The target was salivary protein 15 Iric-2 from Ixodes ricinus.

Target sequence: ASTGKNPVGDAPNGKKNNITFNFPPYVPNHHAFASSLWKLCEESTPKPEMKIVDSRTTYTRRINDLQVNFKDCTFLCKRRFDNVTLDLPKNTPCGPKNQTCENKDQCVPHIPGC

Starting minibinder sequence: QLSLRQRLRRYLRRYVQFYRQMESSMTADKAASMFIMFFVDDDEMALRVERATRRFIRRAERLGGSIEVMEALLNQ

In silico complex, binder last:
């Protein structure tokens, strides 16, 4: 299989021109999941004194789907002046055998190709 | 080593590819927010990519706003 660099790059190794999220296959509906993480990241509140400056900016917060940790059920929300680690929703799948983040001890690291 | 201009052009091409996939379900600006959030992994470039992408969208809107307009602009 073509497992080179991220297929979303500008290199021709991506086959088609499609840009896809790198979430594990056991996560249903990747766009809905991405939207839920976007909402959690956007709604996270910065420190009080940074709140006013951050809220008036055109800065788009960043997550990067490779920074979602399915074993620990966390993701990194990169904000304009700080980063914050947030919990994934409790019902998030975190393994191929119906594990969810409600039972984090059962979660496994994401394994490519599985 | 790619120049700044070349790096930004590569991000714009990837944004347009992403938006082509999404145009039936979201606006160009929402697609830009999603693209930047999930596909820009270079912390030093993030603000530059944001500005370039938003300007590009506004330019495309003035010319009709279609995905074909965006592709034409990238080929100049």
């Amino acid at each position: 299989a073509s497992t080179g660099k991220n297929p979303v790059g500008d290199a021709p190794n991506g086959k088609k021109n499609n840009i896809t999220f790198n979430f594990p296959p056991y996560v249903p509906n990747h766009h809905a999941f991405a939207s839920s993480l976007w909402k959690l990241c956007e709604e996270s509140t910065p420190k009080p004194e940074m709140k006013i400056v951050d809220s008036r900016t055109t800065y788009t917060r960043r997550i990067n789907d490779l920074q979602v940790n399915f074993k620990d059920c966390t993701f990194l929300c990169k904000r304009r002046f700080d980063n914050v680690t947030l919990d994934l929703p409790k019902n998030t799948p975190c393994g191929p055998k119906n594990q969810t983040c409600e039972n984090k001890d059962q979660c496994v690291p994401h394994i490519p190709g599985c | 080593q790619l120049s700044l201009r070349q790096r930004l052009r590569r991000y714009l091409r990837r944004y347009v590819q992403f938006y082509r996939q999404m145009e039936s379900s979201m606006t160009a600006d929402k697609a830009a927010s999603m693209f930047i959030m999930f596909f820009v992994d270079d912390d030093e470039m993030a603000l530059r990519v944001e500005r370039a992408t938003r300007r590009f969208i506004r330019r495309a809107e003035r010319l009709g706003g279609s995905i074909e307009v965006m592709e034409a602009l990238l080929n100049q």

All structures and binding outcomes described here were computed predictions, not measurements.

The first design modified the binder through Phe38Gly, and its predicted affinity fell sharply. In the starting parent, this helix 2 ring lay against target Phe21, Phe23, Ala34, Ile63 and Asp65. With glycine, the binder could not be placed reliably. The swap probably emptied a largely hydrophobic site and may also have loosened the helix, and it was dropped.

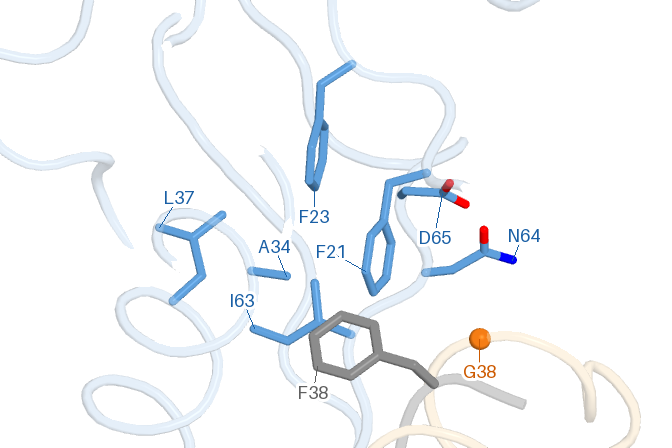
Phe38Gly is shown near target Phe21, Phe23, Ala34 and Ile63, with the old side chain in gray, the new residue in orange and target residues in blue. The close-ups each come from a single predicted structure, whose polar contacts are dashed; some don't hold up in repeat predictions, and the text doesn't count them.

The next swap, Met34Tyr in helix 2, probably hurt predicted binding. Methionine had touched target Ala34 and Trp38, whereas tyrosine met Phe21 and Trp38 and hydrogen-bonded to Ser35. Binder Phe18 meanwhile lost contact with target Phe21. The rigid ring may have fitted less comfortably than flexible methionine, and the parent was retained.

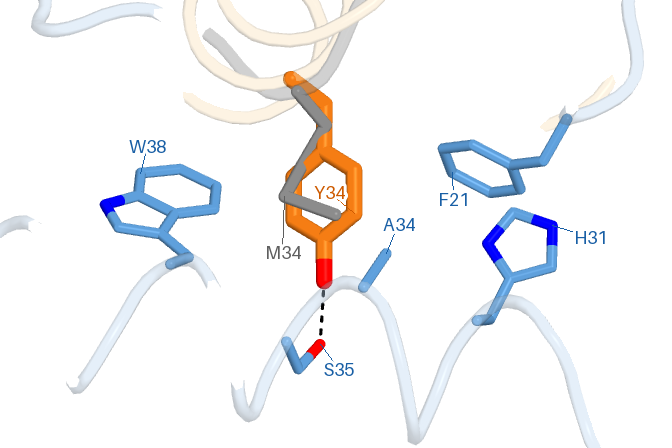
Met34Tyr is shown with target Phe21, Ala34, Ser35 and Trp38.

The Phe18Leu design was predicted to bind more avidly than the parent. On helix 1, phenylalanine had contacted target Ile19 and Phe21, while leucine reached only Ile19. Binder Ser33 and Phe38 gained contact with target Trp38, although binder Met34 left target Ala34. A smaller hydrophobic side chain may have let helix 2 settle more favorably. This design became the parent.

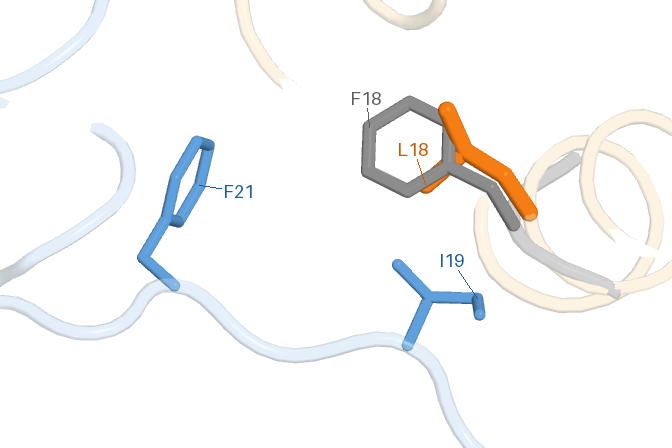
Phe18Leu is shown with target Ile19 and Phe21.

Ala46Tyr, in helix 3, seemed to diminish modelled affinity. Alanine had rested against target Arg62. Tyrosine kept that contact, reached target Tyr59 and hydrogen-bonded to the backbone of Thr60. However, target Arg62 lost its packing with binder Ile36 and its hydrogen bond with the backbone of binder Val40. The added bulk apparently disturbed more than it contributed, and the swap was discarded.

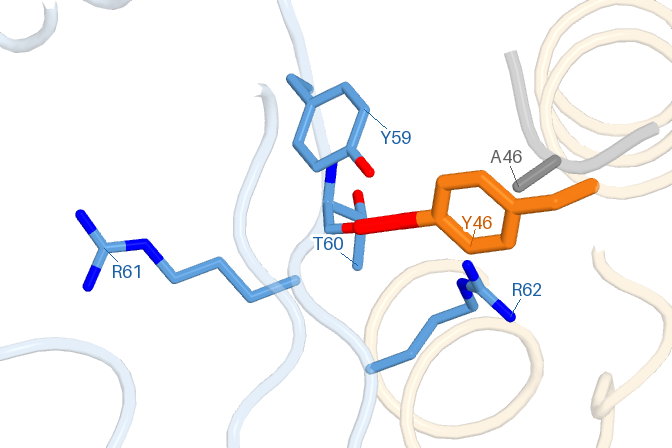
Ala46Tyr is shown with target Tyr59, Thr60, Arg61 and Arg62.

The calculations estimated that Arg14Asp did not appreciably change binding. The helix 1 arginine had only grazed target Ile19, whereas aspartate lay against Pro7, Val8 and Ile19 and hydrogen-bonded to the Val8 backbone. Binder Gln17 and Arg20 also reached target Lys16, while binder Phe38 lost target Trp38. The extra contacts near the target's N-terminus brought no evident net gain, and the parent stood.

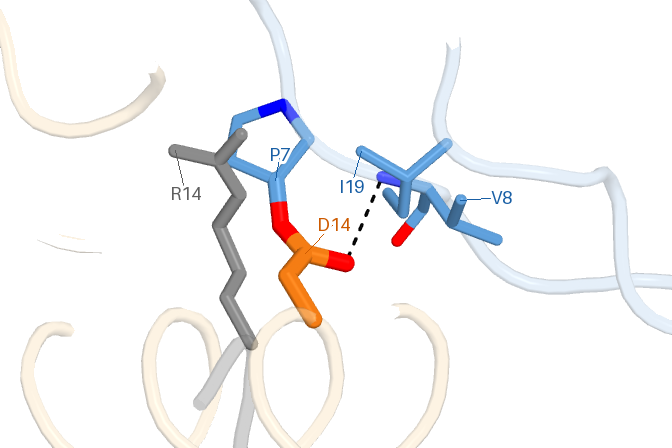
Arg14Asp is shown with target Pro7, Val8 and Ile19.

Introduced into helix 2, Ile36Leu was a setback for predicted binding. Isoleucine had spanned target Thr60 and Arg62, but leucine touched only Thr60. The backbone of binder Val40 again lost its hydrogen bond to target Arg62, and binder Phe38 parted from target Trp38. Because the side chains are isomers, the position of the branch probably mattered. Isoleucine was kept.

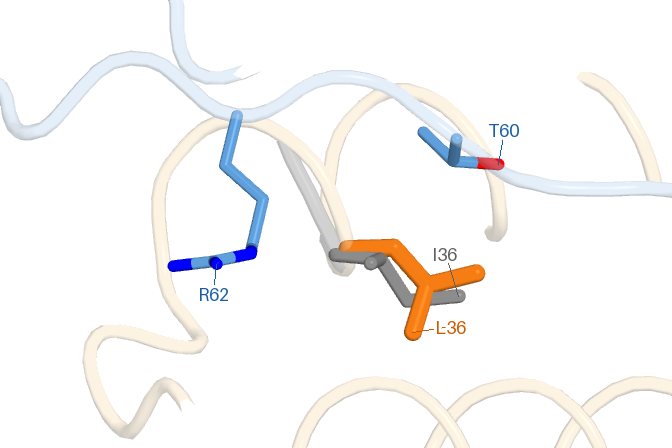
Ile36Leu is shown with target Thr60 and Arg62.

The binder was next modified through Lys30Glu+Phe39Gln+Asp42Ser, and its predicted affinity fell steeply. In helix 2, Lys30 had leaned on target Trp38, which glutamate scarcely reached, and Phe39 had covered target Ile19, Thr20 and Phe21, of which glutamine kept only Ile19. In the following binder loop, Asp42 had lacked a stable partner, and serine just brushed target Arg62. The binder shifted position, and its Gln21 lost both packing and a hydrogen bond with target Ile19. No single swap could be blamed, and the parent was unchanged.

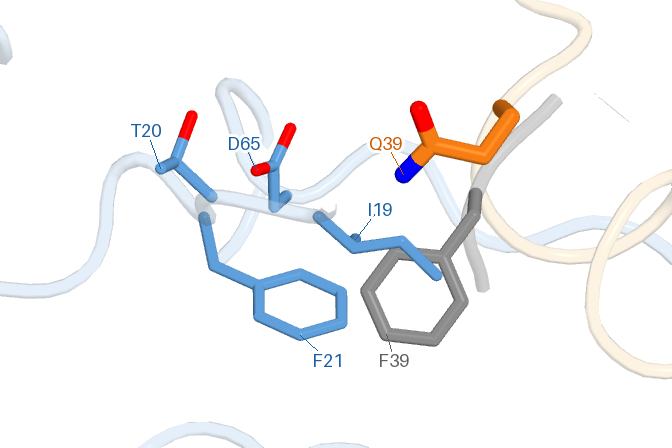
Phe39Gln is shown with target Ile19, Thr20, Phe21 and Asp65.

The next design, Gln17His in helix 1, made little difference to computed binding. Glutamine had contacted target Asn17 and Ile19. Histidine touched target Val8, Gly14 and Asn17 and hydrogen-bonded to the last, while binder Arg14 gained a hydrogen bond to target Asn6 and binder Phe39 lost target Thr20. This looked like an even exchange along a possibly flexible target loop, and it was not carried forward.

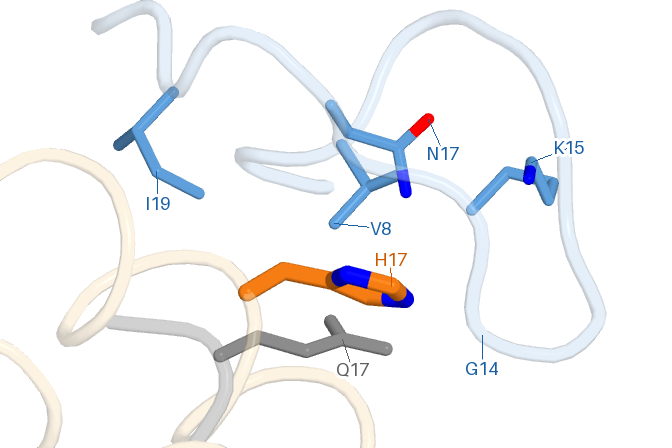
Gln17His is shown with target Val8, Gly14, Asn17 and Ile19.

The Phe38Lys design was expected to bind far less avidly than the parent. Phenylalanine had nestled among target Phe21, Ala34, Trp38 and Ile63, and with lysine no dependable bound arrangement emerged. Together with the glycine result, this suggested that the site needed a large nonpolar group, which a long charged chain could not replace despite the nearby target Asp65. The swap was rejected.

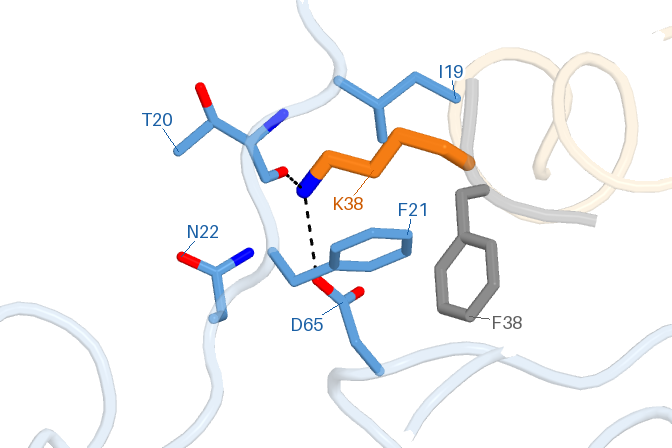
Phe38Lys is shown near target Ile19, Phe21 and Asp65, with the old binder laid onto the new pose.

Met37Tyr appeared to diminish predicted affinity severely. This helix 2 methionine had fitted against target Trp38, Arg61, Arg62 and Ile63, with main-chain hydrogen bonds to the backbone of Ile63 and Asn64. Tyrosine left the binder's placement uncertain. Its broad ring plausibly could not occupy the same space while the backbones stayed close enough to pair, and methionine was retained.

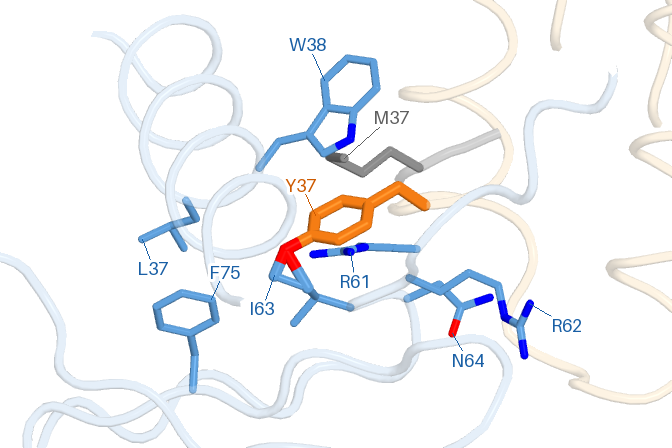
Met37Tyr is shown with target Trp38, Arg61, Arg62, Ile63 and Asn64.

Modelling estimated that Met34Phe weakened binding slightly. Methionine touched only target Trp38 in this parent. Phenylalanine added target Phe21 and Ala34, and binder Phe35 reached target Ile19. These gains did not explain the small decline, although the tyrosine result also hinted that a flexible chain suited this position better than a ring. The parent remained in place.

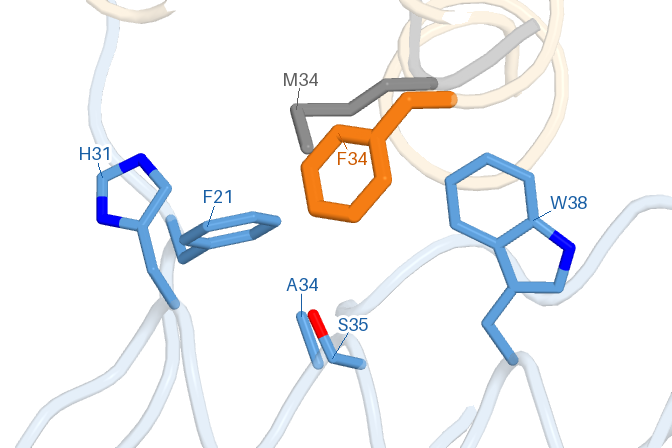
Met34Phe is shown with target Phe21, Ala34 and Trp38.

Placed in helix 4, Val69Ala was a neutral change for predicted binding. Neither side chain made lasting contact with the target. Binder Leu18 lost target Ile19, and the backbone of binder Val40 lost its bond to target Arg62, while binder Gln17 gained one to the backbone of target Lys16. Losing the Val40 bond was therefore not always costly. The swap was not adopted.

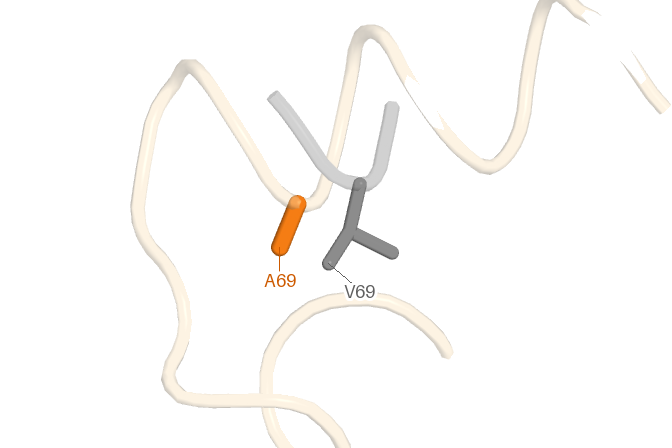
Val69Ala is shown, with no target residue close enough to be drawn.

The binder was then modified through Glu23Arg+Lys30Glu+Phe39Gln, and its predicted affinity rose. Position 23, on helix 1, had no consistent target partner before or after. Binder Glu30 lay on target Trp38 as lysine had, and Gln39 kept target Ile19 while giving up Thr20 and Phe21. Binder Gln21 gained a hydrogen bond to target His31 and binder Met26 reached target Trp38, although the salt bridge from binder Asp43 to target Lys78 was among the losses. The gain could not be assigned to any one swap, and all three entered the parent.

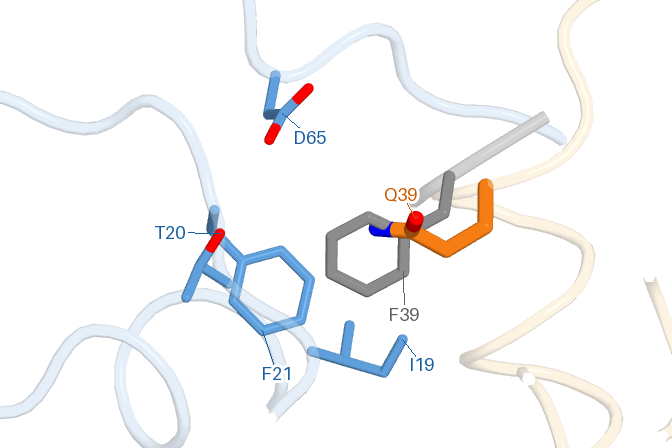
Phe39Gln is shown beside target Ile19, Thr20, Phe21 and Asp65.

The next swap, Asp42Ser, helped predicted binding and was kept. Both aspartate and serine merely skimmed target Arg62 from the binder loop, and binder Gln39 lost target Ile19, so the contacts did not explain the gain. This design differed from the much poorer Lys30Glu+Phe39Gln+Asp42Ser design only by Glu23Arg. Position 23 therefore mattered in this combination, perhaps through charge balance within the binder.

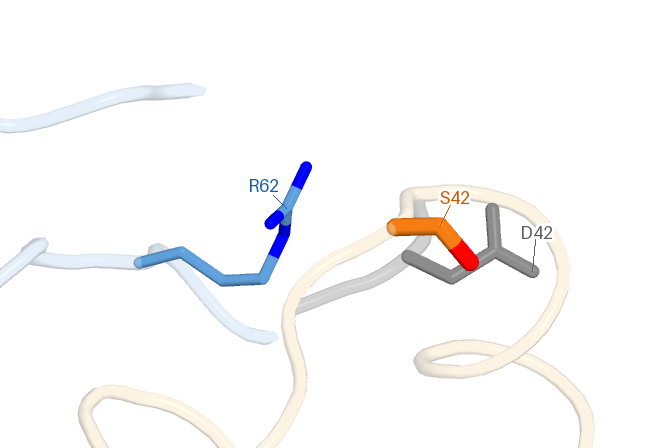
Asp42Ser is shown with target Arg62.

The best design overall carried Phe18Leu+Glu23Arg+Lys30Glu+Phe39Gln+Asp42Ser. It was predicted to bind far better than the starting binder, with a confidently modelled interface.

Final sequence: QLSLRQRLRRYLRRYVQLYRQMRSSMTADEAASMFIMFQVDSDEMALRVERATRRFIRRAERLGGSIEVMEALLNQ

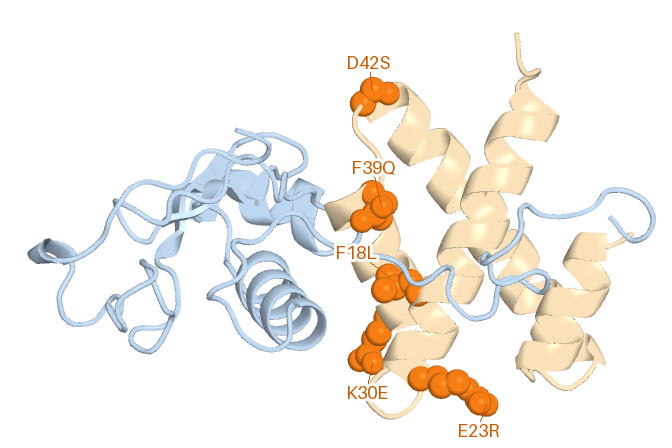
The whole final complex is shown with the target in pale blue, the binder in pale orange and side chains that differ from the start as orange spheres.

Overall, the predictions favored a hydrophobic face on binder helix 2. Its core was an aromatic Phe38 against target Phe21, Ala34 and Ile63, and a flexible Met37 against target Trp38, with its backbone paired to Ile63. Methionine was modestly preferred at binder position 34, and isoleucine beat leucine at 36. On helix 1, the smaller Leu18 was favored beside target Ile19. Polar contacts, not tested directly, bordered this core: binder Gln21 with target Ile19 and His31, binder Asp43 with target Arg62 and Lys78, and binder Glu50 with target Thr60.

The predictions favored the binder's combination of Glu30, Gln39 and Ser42 only when Arg23 accompanied it. They disfavored glycine or lysine at binder position 38 and tyrosine at 37 or 46, and gave no clear reward for extra contacts with the target's N-terminal stretch.